Binder variants against a polymerase beta nucleotidyltransferase domain

The target is a polymerase beta nucleotidyltransferase domain-containing protein from Bacillota.

Target sequence: MESREALQQIKDIVLSSMASHDVQIYLFGSWARGEQKQSSDVDIAIEGKQNMASSICMLREKLEESNVPYRVDLVDMQFASKILLQKIRQEGILWKKYKNA

Starting binder sequence: SLRETKQLLIELMKKSYELFVKQVEKLIEETKENAIAVVSNIVYAMMREGLPDEAYEFIKVVSKQLPNDKIIKRLLRRVEERIRRR

Predicted structure:
């Protein structure tokens, strides 16, 4: 599976799993900067005001059961350090925005 | 806040293993049916912040309280893999 196809499959899984949630979702890290290597994790951040712990746990399991050839790191931005939040805001590529954003 | 909970656990690890264990017990009791999801988020946050040894100590204590949970077992394996690969 080519890297572009794999990223699109990951995006589809993430967006379908979070479709009912009013959240913003960002791709960040090496994949967002175009600096990814074969071993690079796909870094995805989820921003929302509601408790997302169960939804993110389920999404992690769904990604584990998928055939995507990359490890996906999901970040709940409610748990993220200030430094990580700043990194996400500077380099994040928006995949999903709030309904009324 | 969950961020503050993570930071408290990290600080207690440095100061007192007994207080750290008690804080983990309290976290699991207070989060009830959400305990697995909360623990998962804290473990992954610790690993992302370059704290896999702290994640390992945390997940070890959690696994003693939830010894048969398959998600906790998987988390333990994931943290061990991260430590092995660094």
């Amino acid at each position: 599976m080519e890297s572009r196809e794999a990223l699109q499959q990951i995006k589809d899984i993430v967006l379908s799993s979070m479709a009912s949630h009013d959240v913003q979702i960002y791709l960040f890290g090496s994949w967002a900067r175009g600096e990814q290597k074969q071993s690079s994790d796909v870094d995805i951040a989820i921003e929302g005001k509601q408790n997302m712990a169960s939804s993110i746990c389920m999404l992690r399991e769904k990604l584990e059961e998928s055939n995507v050839p990359y490890r996906v790191d999901l970040v709940d931005m409610q748990f993220a350090s200030k430094i990580l939040l700043q990194k996400i805001r500077q380099e994040g590529i928006l995949w999903k925005k709030y309904k009324n954003a | 806040s969950l961020r503050e909970t993570k930071q408290l656990l990290i600080e207690l690890m440095k100061k007192s293993y007994e207080l750290f264990v008690k804080q983990v017990e309290k976290l699991i009791e207070e989060t009830k049916e959400n305990a697995i999801a909360v623990v998962s988020n804290i473990v992954y946050a610790m690993m992302r912040e370059g704290l896999p040894d702290e994640a390992y100590e945390f997940i070890k204590v959690v696994s003693k309280q939830l010894p048969n949970d398959k998600i906790i077992k998987r988390l333990l394996r994931r943290v061990e893999e991260r430590i092995r690969r660094r």

All structures and effects on binding described here are predicted by computation, and none has been measured.

The starting binder is the initial reference, and the first mutant changes it with Y44E and R85E. Binder Y44, on helix 3, rests against target R60, while binder R85, on helix 5, lies near the like-charged target R71. The mutant scores below the reference. Glutamates look like natural partners for those arginines, but the model cannot place this binder reliably. Losing the tyrosine's packing may be costly, though the two mutations cannot be judged separately.

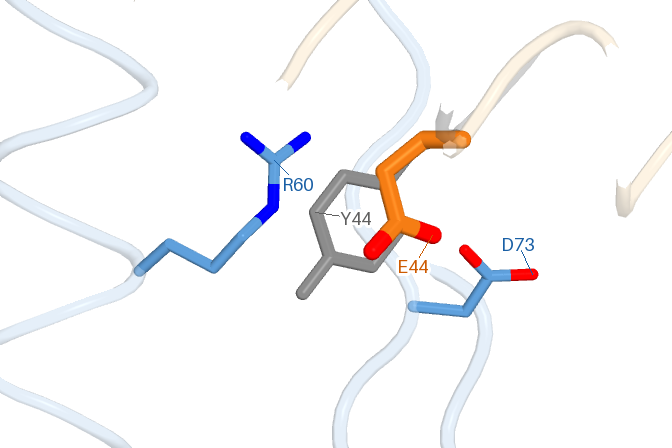
Binder Y44E near target R60 and D73, with the old side chain in gray, the new one in orange and target residues in blue. Only one of the repeated predictions is pictured each time, with dashes for its possible hydrogen bonds; the text follows the consensus of the predictions, so the two can differ.

The next mutant combines K6T and S40L. Binder K6, on helix 1, has no consistent partner, and binder S40, on helix 3, only grazes target C57 and R60. This pair scores far below the reference. No dependable bound structure emerges. Leucine may need more room than the serine site offers, but K6T could also be responsible.

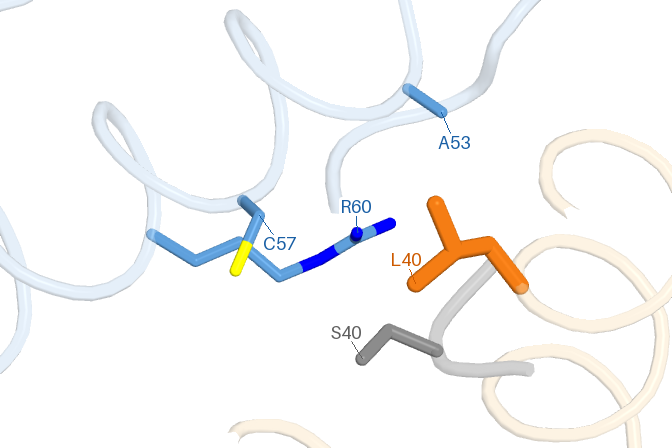
Binder S40L with target A53, C57 and R60.

R3V replaces a helix 1 arginine that leans on target F79 and hydrogen bonds to the backbone of target A80. It scores about level with the reference and is not kept. Valine still touches the phenylalanine but cannot make the side-chain hydrogen bond, which suggests that this bond adds little here.

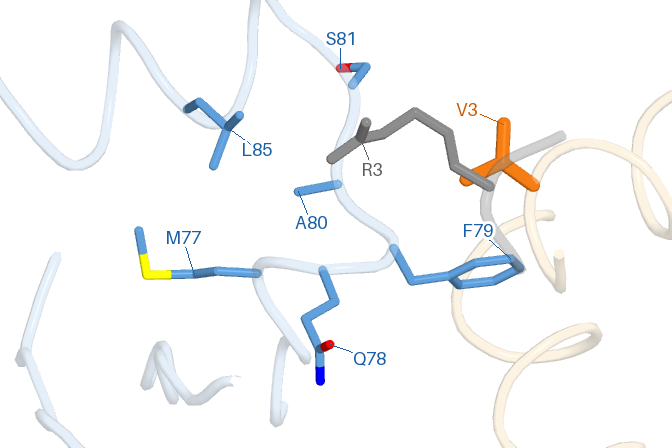
Binder R3V with target M77, Q78, F79, A80, S81 and L85.

N41W and R74H come together. Binder N41, on helix 3, touches target A53 and hydrogen bonds to target R60, while binder R74, on helix 5, forms a salt bridge with target E61. The mutant scores far below the reference, and its position on the target is uncertain. A bulky tryptophan could crowd the interface, and a mostly neutral histidine is a poor substitute in a salt bridge. Either might explain the drop.

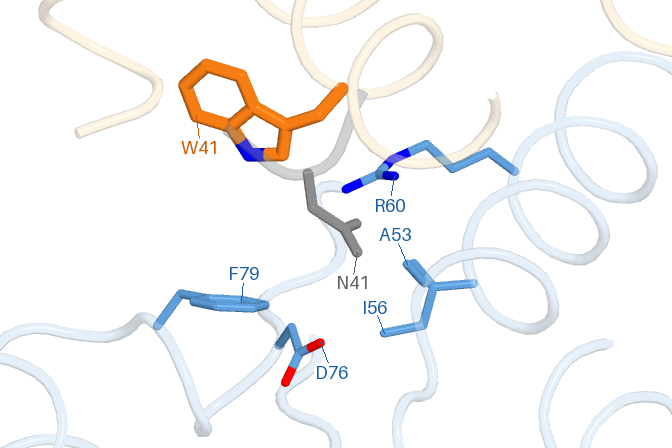
Binder N41W with target A53, I56, R60, D76 and F79.

On helix 5, E81F changes a glutamate that forms a salt bridge with target R71. The mutant scores roughly the same as the reference, which stays in place. The phenylalanine finds no steady partner. Elsewhere, binder N41 gains a hydrogen bond to target D76, binder I71 leaves target C57, and binder R85 is no longer close to target R71. The salt bridge may be dispensable, or these shifts may offset its loss.

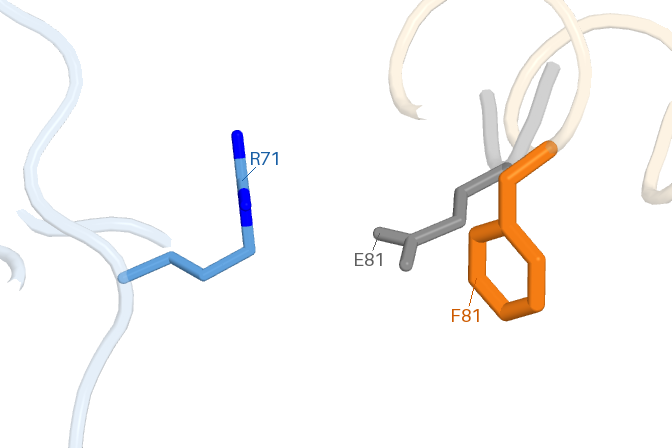
Binder E81F with target R71.

Another mutant pairs R3N with N34E. Binder R3 contacts target F79 and the backbone of target A80, while binder N34, on helix 3, just brushes target S54. The pair scores far above the reference and replaces it. Neither new residue holds a steady contact. Binder A37 now meets target C57, but binder L2 leaves target F79 and binder R48 loses its salt bridge with target D43. These contacts do not explain the gain, and neither mutation can be credited alone.

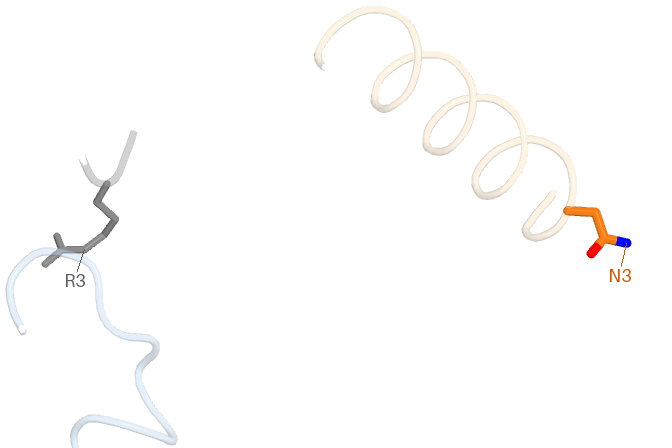
Binder R3N, with the old binder laid onto the new pose and no target residue close enough to draw.

R48N alters helix 3 of this new reference. Here binder R48 forms a salt bridge with target D73, hydrogen bonds to the backbone of target L74 and lies against target V75, but it is also near the positive target R60. The mutant scores above the reference and is carried forward. The asparagine only skims target L74, V75 and L84. Binder N41 trades its hydrogen bond to target R60 for one to target D76, and settles against target A53 and D76. Removing a long, charged side chain probably eases repulsion or crowding enough to outweigh the lost bonds.

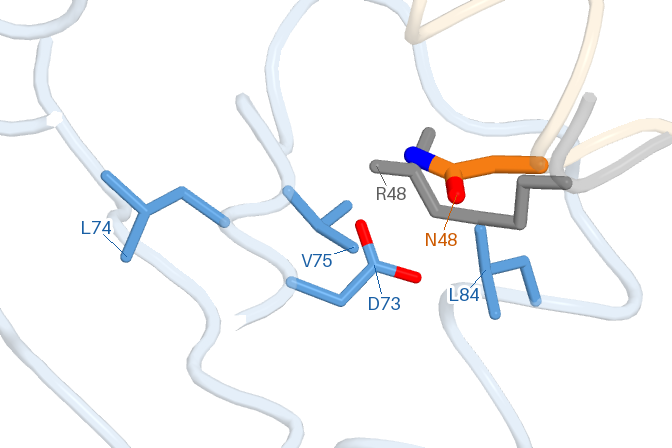
Binder R48N with target D73, L74, V75 and L84.

L2M and N48A follow. Binder L2, on helix 1, now has no stable contact, and binder N48 has only its glancing ones. Together the mutations score far above the reference, and this mutant becomes the new one. The methionine lies against target Q78 and F79, and the alanine against target L84. Helix 1 also gains an anchor: binder N3 makes a backbone-to-backbone hydrogen bond with target Q78 and touches target A80. Binder K6 bonds to the backbone of target F79, while binder N41 leaves target A53. A flexible methionine and a small nonpolar alanine plausibly let both helices seat more closely, though their separate shares are unknown.

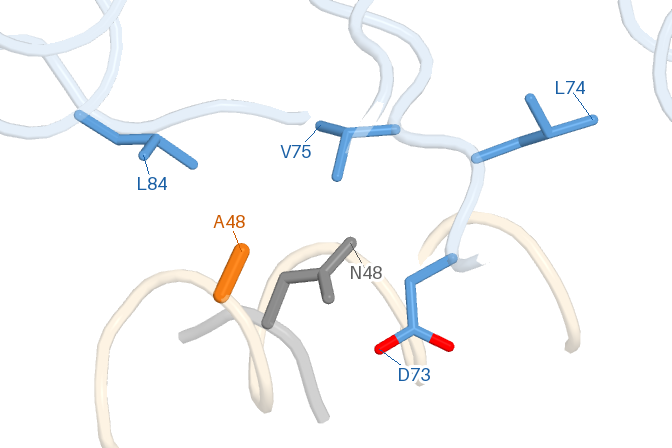
Binder N48A with target D73, L74, V75 and L84.

The next mutant carries V38W and R74Y. Binder V38, on helix 3, sits against target F79, and binder R74 now forms salt bridges with target E61 and E64. It scores far below the reference. The tryptophan still touches target F79, and the tyrosine hydrogen bonds to target E64 and R71, but both salt bridges vanish. Binder K6 and I10 now pack against target F79, while binder M2 leaves it for target N51 and the binder's N3 anchor is lost. Extra bulk may displace helix 1, and the missing charge may add to the cost.

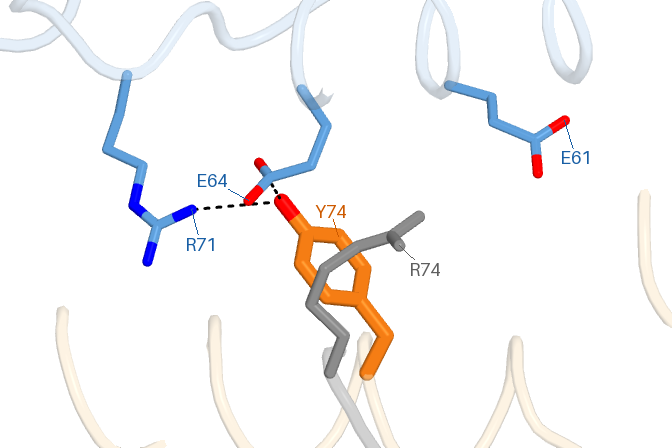
Binder R74Y with target E61, E64 and R71.

I42P is combined with R78L. Binder I42, on helix 3, touches target F79. Binder R78, on helix 5, forms salt bridges with target E64 and D73 while lying against the like-charged target R71. The result is a score far below the reference. Proline keeps the contact with target F79 and leucine the one with target R71, but the salt bridges go, as do the N3 anchor and binder M2's contact with target F79. Proline tends to distort a helix and leucine cannot pair with acids, so both are suspects.

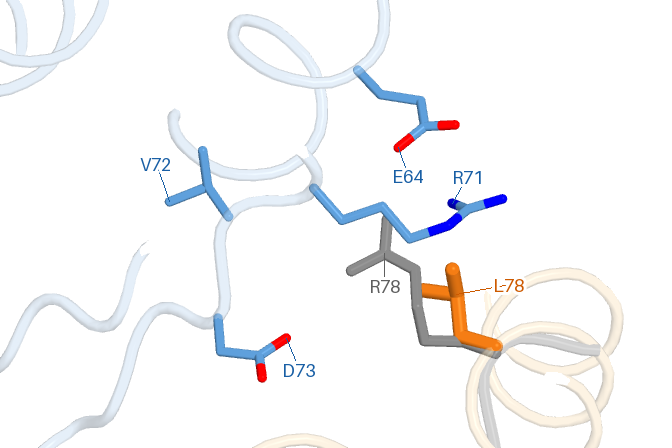
Binder R78L with target E64, R71, V72 and D73.

E49D shortens a helix 3 glutamate that hydrogen bonds to the backbone and side chain of target S81 and rests on target S81 and L84. It scores on a par with the reference and is not adopted. Aspartate retains the bond to the serine side chain and the contact with the leucine, which is apparently enough when the negative charge is preserved.

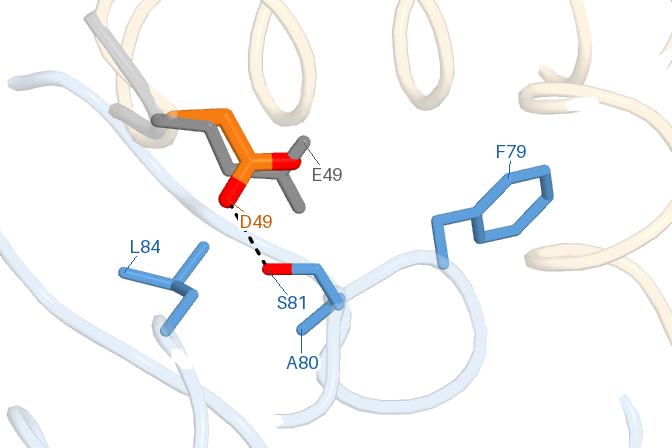
Binder E49D with target F79, A80, S81 and L84.

A45M lengthens a helix 3 residue that sits against target F79. This single mutation scores far below the reference. Methionine reaches target V75, D76, F79 and A80, yet binder M2 loses target F79 and the N3 anchor comes away. The larger side chain probably acts as a wedge where alanine allows a close fit. More contacts at one position can come at the expense of the wider interface.

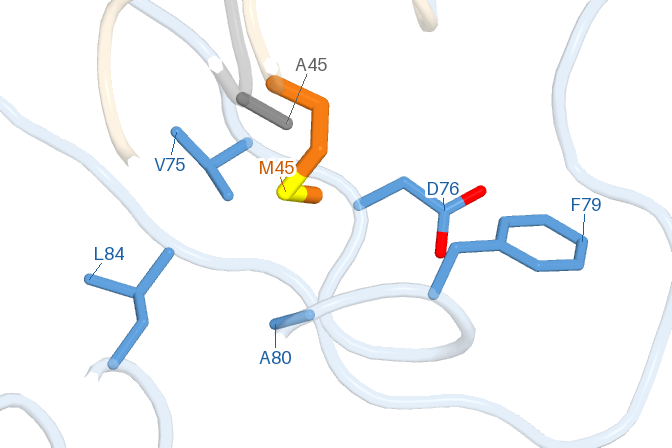
Binder A45M with target V75, D76, F79, A80 and L84.

E49Q and R74H change the binder glutamate that meets target S81 and L84 and the binder arginine that pairs with target E61 and E64. The combination scores far below the reference. Glutamine keeps only a hydrogen bond to target S81, and histidine touches and hydrogen bonds to target E64 without a salt bridge. Binder A48 picks up target F28, but the N3 anchor and binder M2's contact with target F79 disappear. Neutral hydrogen bonds seem insufficient at one or both sites.

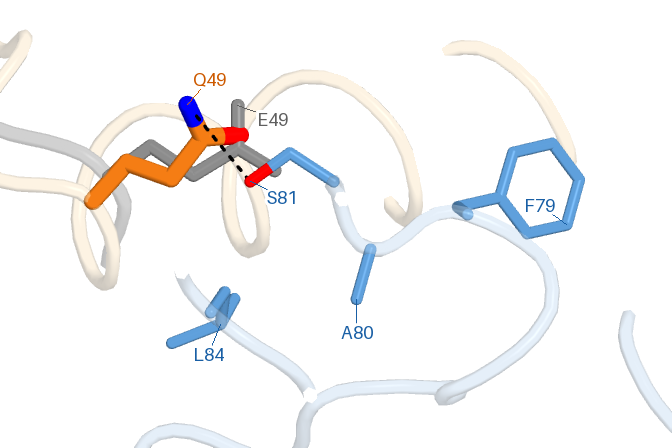
Binder E49Q with target F79, A80, S81 and L84.

E49W changes only that glutamate, the partner of target S81 and L84. Relative to the reference, it scores far below. Tryptophan bonds to the backbone of target F79 and leans on target S81, but no longer hydrogen bonds to the serine. The N3 anchor is again lost, along with binder M2's contact with target F79. Since aspartate is tolerated, this site likely suits a modestly sized acid.

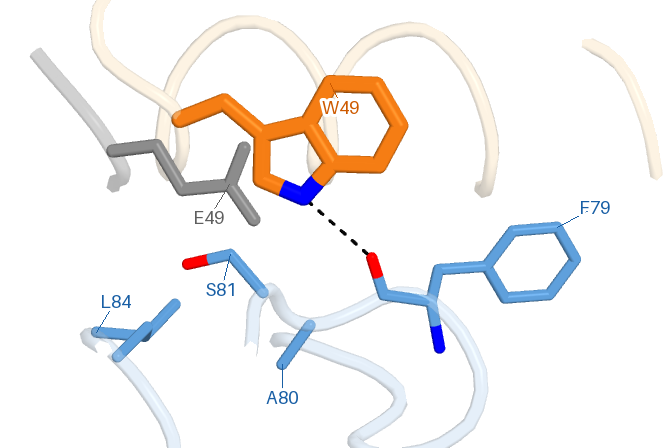
Binder E49W with target F79, A80, S81 and L84.

M2G and A45V alter two neighbors of target F79, with binder M2 also touching target Q78. This mutant scores far below the reference. Valine still meets target F79, but glycine merely brushes target N51, and both the N3 anchor and binder K6's hydrogen bond are gone. Glycine removes packing and may loosen the helix, while branched valine may crowd the alanine site, as methionine seems to.

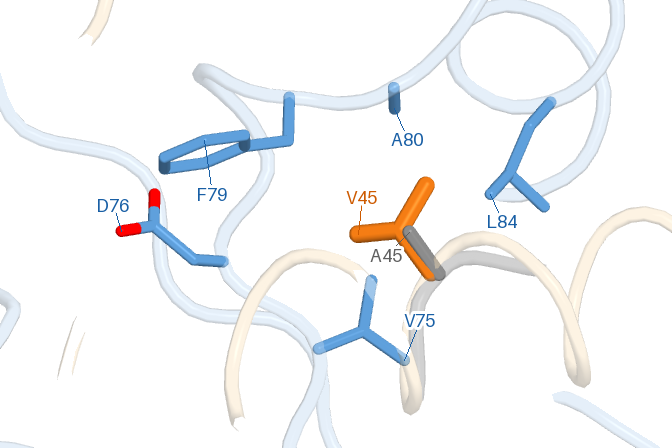
Binder A45V with target V75, D76, F79, A80 and L84.

V38Y places an aromatic ring where the binder's valine touches target F79. It scores far below the reference. Tyrosine hydrogen bonds to target N51 and contacts target A53 and F79, but binder N41 loses its bond and packing with target D76. Together with the mutant containing V38W, this suggests that a large ring here disturbs neighboring interactions.

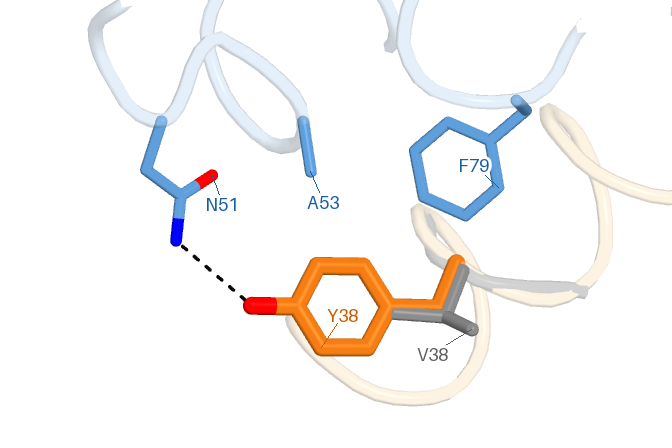
Binder V38Y with target N51, A53 and F79.

The best design overall is the reference established by L2M and N48A. It differs from the start by L2M, R3N, N34E and R48A, scores far above it, and has a confidently predicted interface.

Final binder sequence: SMNETKQLLIELMKKSYELFVKQVEKLIEETKEEAIAVVSNIVYAMMAEGLPDEAYEFIKVVSKQLPNDKIIKRLLRRVEERIRRR

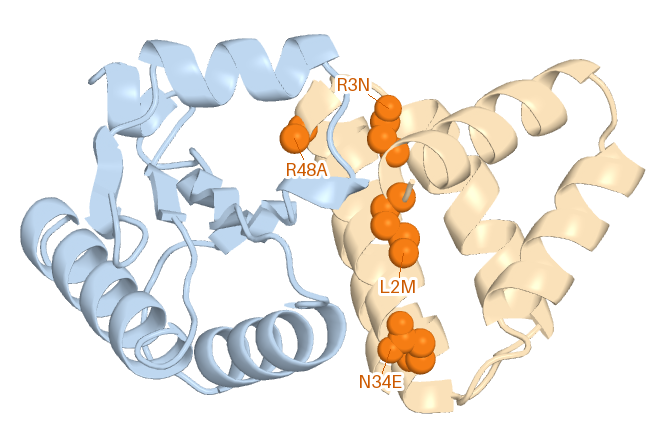
The whole final complex, with the target in pale blue, the binder in pale orange and side chains that differ from the start as orange spheres.

The predictions favor a binder that fits closely around target F79, using compact nonpolar residues at binder V38, I42 and A45 and a flexible one at binder M2. Binder N3 and K6 hold the nearby target backbone. Along helix 3, the favored design has a polar N41 bonding to target R60 and D76, an aromatic Y44 against target R60 and D73, a small A48 against target L84, and an acid at position 49 for target S81.

On helix 5, the predictions favor keeping binder R74 and R78 opposite target E61, E64 and D73, although that evidence comes only from paired mutations. Binder R82 and R85 add modelled salt bridges to target D41. The changes to avoid are added bulk at binder positions 38, 45 and 49, a long positive side chain at 48, and probably tryptophan at 41, proline at 42 or glycine at 2. A new local contact is not expected to help binding if it pulls helix 1 away from target Q78 and A80.